Editing a minibinder against a bacterial sigma factor

The target is an RNA polymerase sigma factor from Bacillota, possibly just one domain of it.

Target sequence: MKIDEDNFITQLKYKNSKALDFIVEEYSNIVFKIIRTVLNSNFHSQYVEECANDVFWSVWSNIDSFDENKGNFKHWIAAISKYKAIDYKRKLFKQNNIESIDDHILCGDTSIEKDFILNENKEEIFEVMNYMKKEDREIFIRRYFLDEKVENIAKILGVNRNLIDKRLSRGRKFLREKLILLKGEIL

Starting binder sequence: NIIRTRIRVRMRFRYLRFIYKDALTDEQLERIKEHFQYLIANAKTGEENEAAYQEVLSIFIKLSLQ

Predicted structure:
């Protein structure tokens, strides 16, 4: 059976996993955007993905409570996304936390650059990143867009950690300088 | 749980696509999606799912350099 805009809600209520696949494909971008708006102040990539997983699990578990006649599905999943992200933000304030992620971020400048990179103006960021050396760009994407730990990046690429740290520092400086020149207003 | 795993595997791919969507064409994105779907359909272990993700990430990075 083909899952589409006309039947996916009914098929979710029937617990058809293909309908779950459909909503992940169609709604993940708005879910990510909402979560990042709430959690955007530091390196929360692992929490963004985890939170998004919880959003789609909540939709799957609670679809019987959704009434098409009384509401719009896009608004419903958006509300779930916002509430889940707020809960995650609250937990992060309460819990001591994530030393393994913070080991590589010793100052607030890294947080600002990560927020800047994850801004809605991604086209300009990718354009500037095309001027980075190939090796620096891969490391930068893995670290700041995908939130991979420096130790894991070093292992995957077969290089020592000190090289990764050096290239990340160079990449942050390069990106800051180029984005200031291009935008002037972003910083 | 099978459903949670299904969500997690697909969500990693959707996040990559979310990051790279402005750097690649729709045709490139669709071909990567088809390749990812092939890889995860044949993946039976968490290690195989991780290998599929790393292969797709490498493709995203390679194509974004063009």
């Amino acid at each position: 059976m083909k899952i589409d805009e006309d039947n996916f809600i009914t098929q979710l209520k029937y617990k058809n996993s293909k309908a779950l696949d459909f909503i992940v494909e169609e709604y993940s971008n708005i879910v990510f955007k909402i979560i990042r708006t709430v959690l955007n102040s530091n390196f929360h990539s692992q929490y963004v993905e985890e939170c998004a997983n919880d959003v789609f699990w909540s939709v799957w578990s609670n679809i019987d409570s959704f009434d098409e006649n009384k509401g719009n599905f896009k608004h419903w999943i958006a509300a779930i996304s916002k509430y889940k992200a707020i809960d995650y933000k609250r937990k992060l304030f309460k819990q001591n936390n994530i030393e393994s992620i913070d080991d590589h971020i010793l100052c607030g400048d890294t947080s600002i650059e990560k927020d800047f990179i994850l801004n809605e103006n991604k086209e300009e960021i990718f354009e500037v990143m095309n001027y980075m050396k190939k090796e620096d760009r891969e490391i930068f994407i893995r670290r700041y867009f995908l939130d991979e730990k420096v130790e894991n990046i070093a292992k995957i690429l077969g290089v020592n950690r000190n090289l990764i740290d050096k290239r990340l520092s160079r990449g942050r400086k390069f990106l800051r300088e180029k984005l200031i020149l291009l935008k002037g207003e972003i910083l | 749980n099978i459903i949670r795993t299904r969500i997690r595997v697909r969500m990693r791919f959707r996040y990559l696509r979310f990051i790279y969507k402005d750097a690649l064409t729709d045709e490139q994105l669709e071909r990567i999606k088809e390749h990812f779907q092939y890889l995860i359909a044949n993946a039976k272990t968490g290690e195989e799912n991780e290998a599929a993700y790393q292969e797709v990430l490498s493709i995203f990075i390679k194509l974004s350099l063009q």

All structures and binding effects described here come from computation, not measurement.

1. What does R12→E do in the binder's first helix, where R12 only grazes target E49? The design ranks higher and becomes the parent sequence. The pose shifts, E12 rests against target I125, and binder R4 gains hydrogen bonds to target N53. Since E12 lies near the like-charged E49, the gain may owe more to repositioning than to charge.

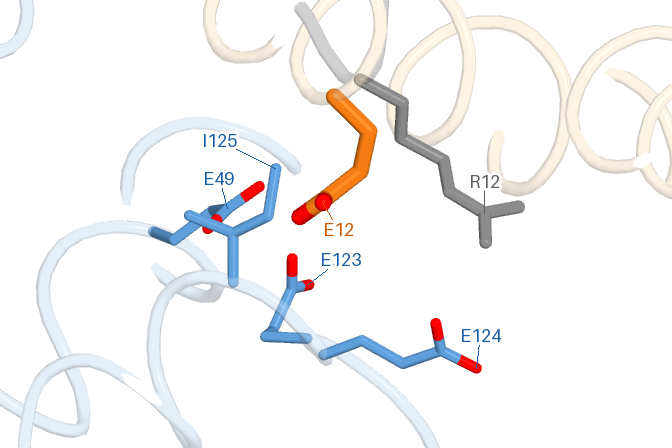
R12→E near target E49 and I125, with the old side chain gray, the new one orange and target residues blue. These views use one predicted model apiece and draw its polar contacts as dashes; the text follows the consensus of the predictions, so the two can differ.

2. Can the first helix take R4→P, R14→K and L16→V together? R4 bonds to target N53 and D54 and lies against W57, R14 contacts E25, S28 and N29, and L16 touches I125. Computed binding drops sharply, and no reliable pose emerges. Proline may disturb the helix, but the edits cannot be judged separately.

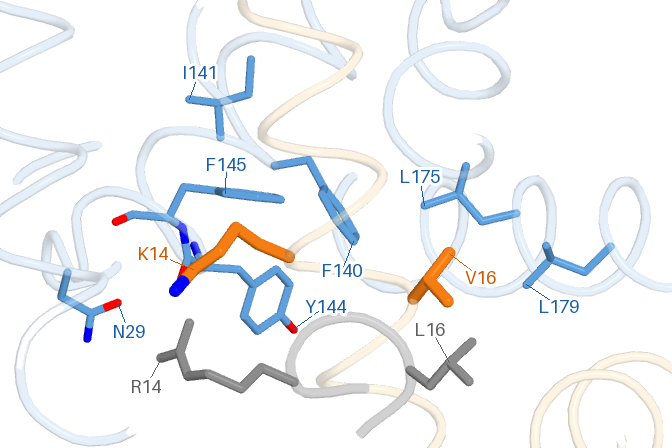
R14→K and L16→V, with target N29, F140 and Y144.

3. Does R4→K alone, which keeps the positive charge, change the hydrogen bonds to target N53 and the salt bridge to D54? This design ranks lower than the parent sequence. K4 retains only the contact with target W57. Arginine's branched tip can bond in several directions, which probably lets it serve both polar partners.

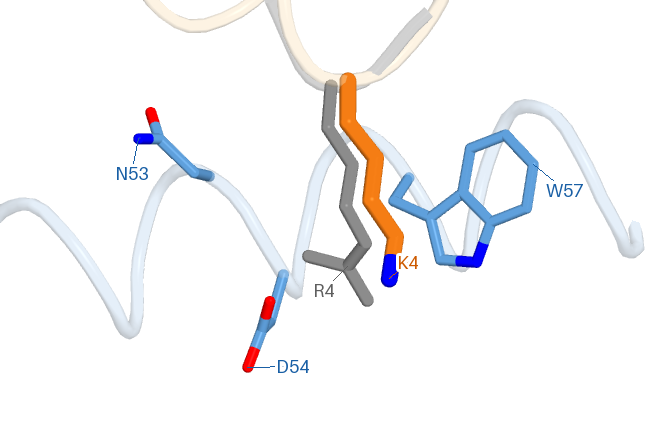
R4→K beside target N53, D54 and W57.

4. What about R4→I, a hydrophobic replacement for the arginine that spans target N53, D54 and W57? The edit is predicted to diminish binding greatly. I4 still meets W57, but its side chain cannot form hydrogen bonds or salt bridges. Covering the aromatic ring appears insufficient here.

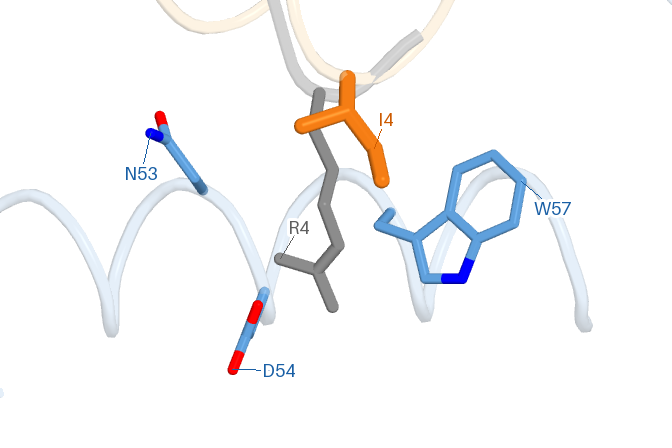
R4→I beside target N53, D54 and W57.

5. How do I7→S, R8→S and F18→Y fare together in the first helix? I7 nestles among target L20, N53, F56 and W57, R8 brushes N53, and F18 leans on Y144. The design ranks far lower, with no dependable placement. Putting a small polar serine into I7's largely hydrophobic site is a plausible cause, though that edit is not isolated.

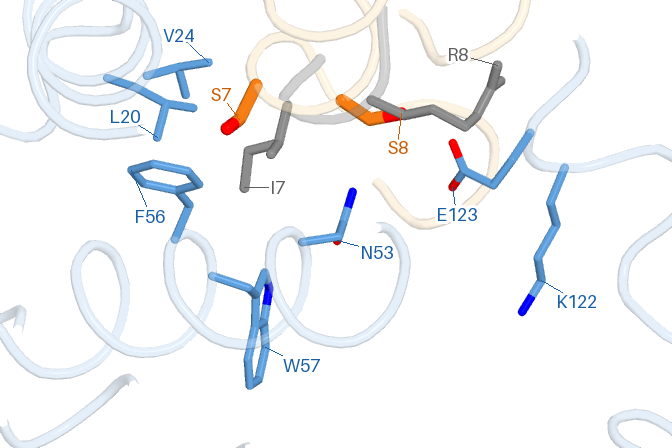
I7→S and R8→S, with target L20, N53, F56 and W57.

6. What follows from L16→F, which enlarges the first-helix side chain touching target I125? Computed binding goes down steeply, and the model finds no convincing pose. The rigid ring may not fit where leucine does, but there are no contacts to confirm this.

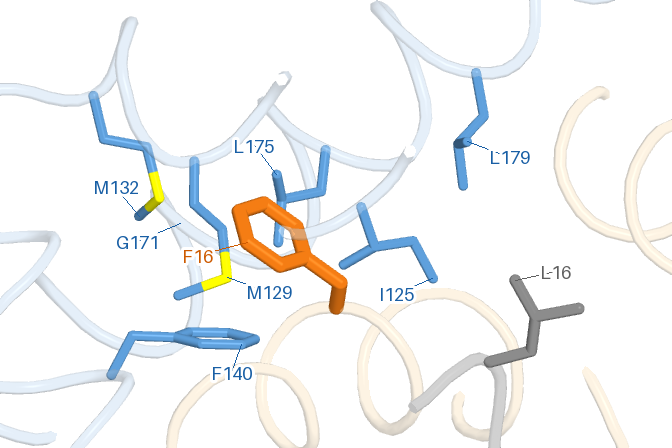
L16→F, with target I125, M129 and F140.

7. What comes of combining R8→S, Y15→L and Y20→F in the first helix? R8 grazes target N53, Y15 contacts F32, E49, I125, F126 and F145, and Y20 lies against R176. The edits are predicted to boost binding greatly, and all three enter the parent sequence. S8 hydrogen-bonds to target E49 and N53, L15 sits among I125, F126, F140 and Y144, and F20 stays on R176. A short polar group and a snugger hydrophobic fit may both help, but the credit is shared.

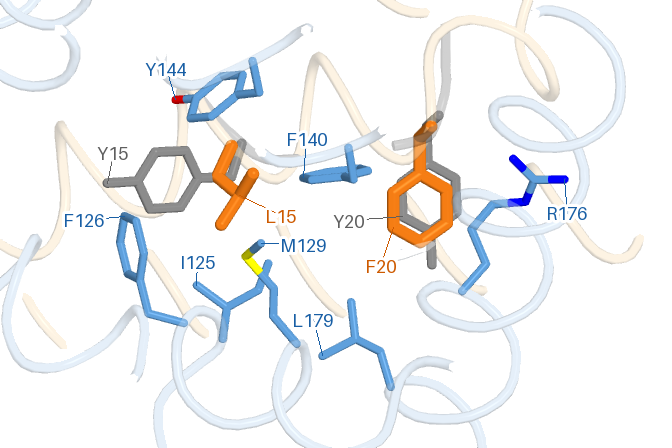
Y15→L and Y20→F, with target I125, F126, F140, Y144 and R176.

8. What happens with R6→H and R14→H in the first helix and I61→H in the third? R6 forms a salt bridge with target D21, R14 bonds to E25, N29 and Y144, and I61 touches I180 and K183. The design ranks far below the parent sequence. In a shifted pose, H6 barely reaches target S17, H14 keeps only E25 and S28, and H61 moves to E123 and F126. Shorter, mostly neutral histidines lose both arginines' salt bridges, which may explain part of the drop.

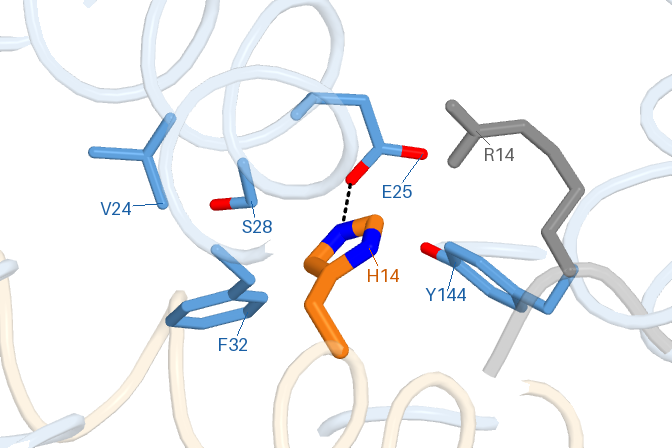
R14→H, with target E25, S28 and Y144.

9. How does the end of the first helix and its following loop respond to K21→R, D22→I and A23→G? K21 skims target R172, while D22 forms a salt bridge with R176 and A23 rests against it. Computed binding falls a long way. The binder sits differently, with R21 pairing with target D147, I22 meeting L118 and K122, and G23 brushing K122. The loop's hold on R176 may have helped set the earlier pose.

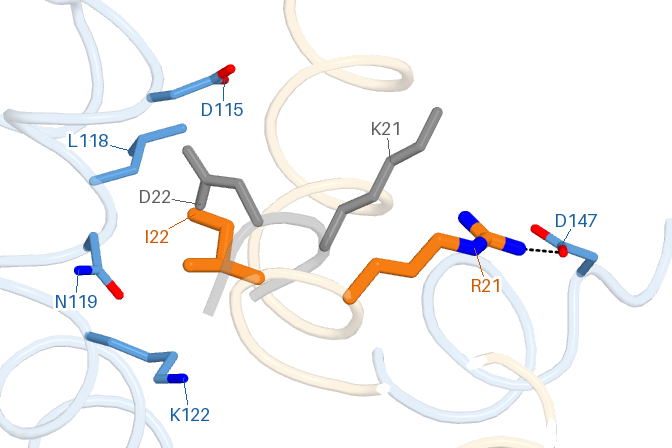
K21→R and D22→I, with target L118, K122 and D147.

10. How does R4→K behave in the current parent sequence, where R4 still engages target N53, D54 and W57? It ranks far lower. The pose shifts, K4 keeps only W57, and binder S8 loses its hydrogen bond to N53. Again, positive charge alone seems unable to replace arginine's bonding geometry.

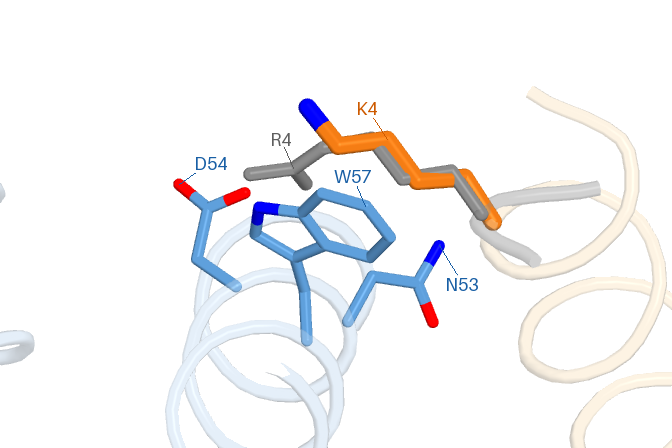
R4→K, with target N53, D54 and W57.

11. What if E12→R restores the original residue, where E12 touches target I125 and F126 near the acidic E49 and E124? Computed binding is essentially unchanged, and the parent sequence keeps E12. R12 touches the same hydrophobic pair, suggesting that in this background the side chain's carbon stem matters more than its charge.

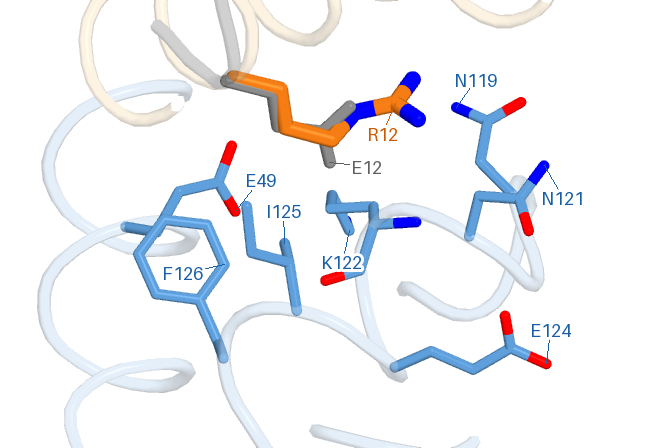
E12→R, with target E49, E124, I125 and F126.

12. What is the effect of R10→A, trimming a first-helix arginine that lies against target D21 and V24? Computed binding goes up, and A10 joins the parent sequence. It keeps the V24 contact, while binder L57 gains one with target L179. R10 had no salt bridge in the preceding design, so a compact, helix-favoring alanine may give up little.

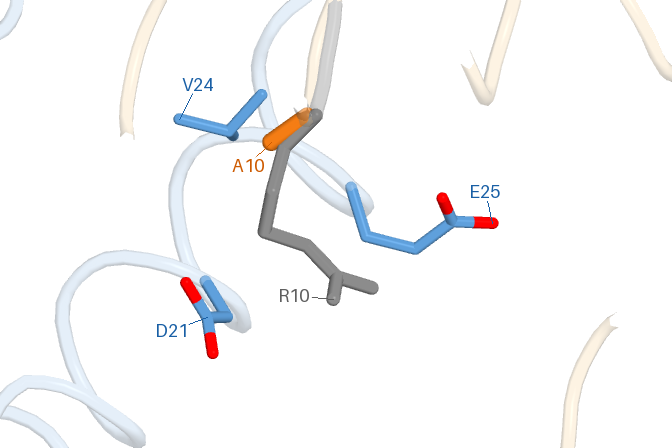
R10→A beside target D21, V24 and E25.

13. How about I3→S near the start of the first helix, where I3 lies against target L20, W57 and W60? The design ranks lower. S3 only grazes W57, probably because serine is too small and polar to cover this hydrophobic patch.

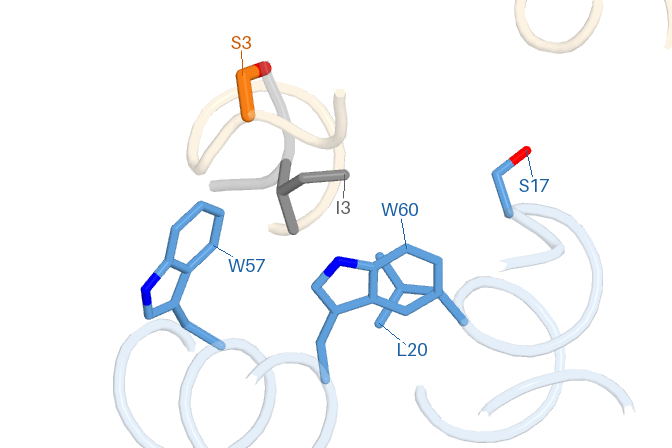
I3→S, with target L20, W57 and W60.

14. What does F18→E do late in the first helix, where F18 sits among target F140, R143, Y144 and R172? The edit is predicted to diminish binding severely. The pose shifts and E18 finds no lasting partner. Despite the nearby arginines, this site seems to suit a broad nonpolar ring better than a negative charge.

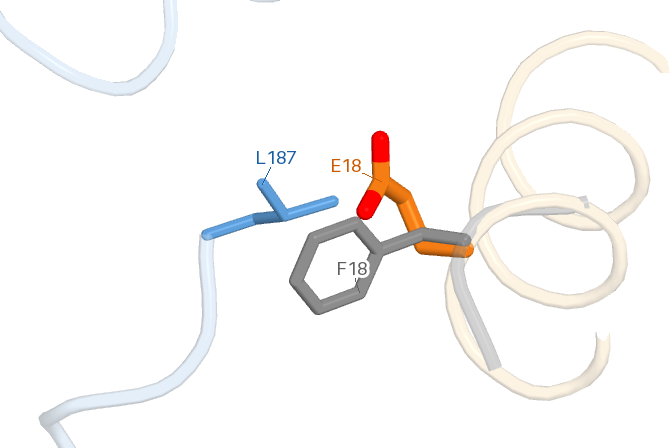
F18→E, with target L187.

15. What does R17→Y do to a first-helix position that forms a salt bridge with target E25? The design ranks far lower and yields no trustworthy pose. Tyrosine cannot supply that charge pairing, although its bulky ring could also be responsible.

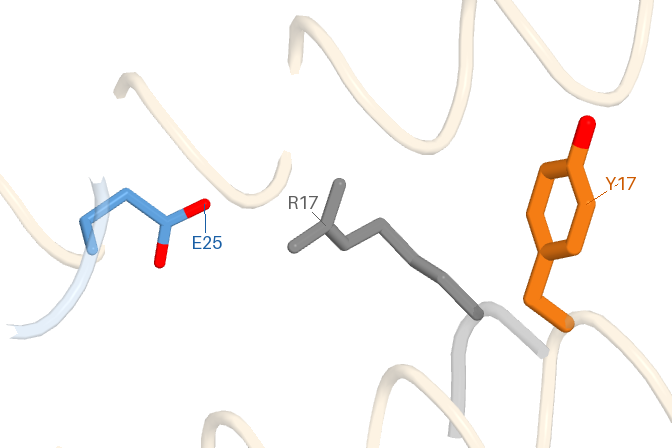
R17→Y beside target E25.

Design 12 is the best overall, carrying R8→S, R10→A, R12→E, Y15→L and Y20→F. It ranks far above the starting binder, with a confidently predicted interface.

Final binder sequence: NIIRTRISVAMEFRLLRFIFKDALTDEQLERIKEHFQYLIANAKTGEENEAAYQEVLSIFIKLSLQ

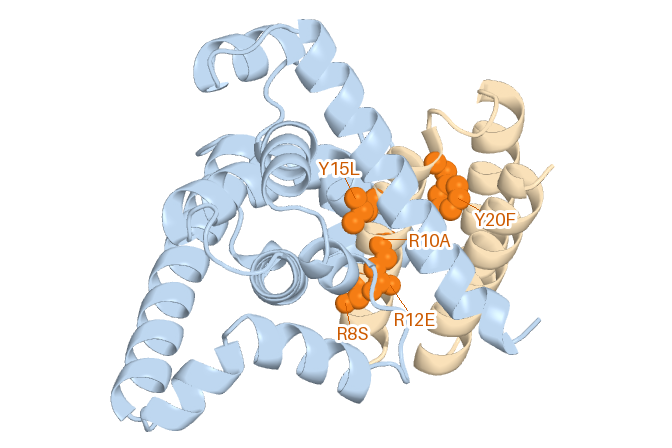
The final complex, with the target pale blue, the binder pale orange and side chains differing from the start as orange spheres.

The predictions favor a binder whose first helix covers two hydrophobic regions. Binder I3, I7 and M11 lie along the target surface formed by L20, F56, W57 and W60, while L15, L16, F18 and I19 meet the region around target I125, F140 and Y144. Single edits support keeping isoleucine at position 3, leucine at 16 and phenylalanine at 18.

Among polar contacts, the predictions favor binder R4 against target N53 and D54, and R17 against E25. Binder R6, S8, R14 and D22 also make polar bonds, though their support comes only from combined edits. Alanine suits position 10, and position 12 accepts either charge in the later background. The changes to avoid are lysine or isoleucine at 4, serine at 3, an aromatic ring at 16 or 17, and an acid at 18.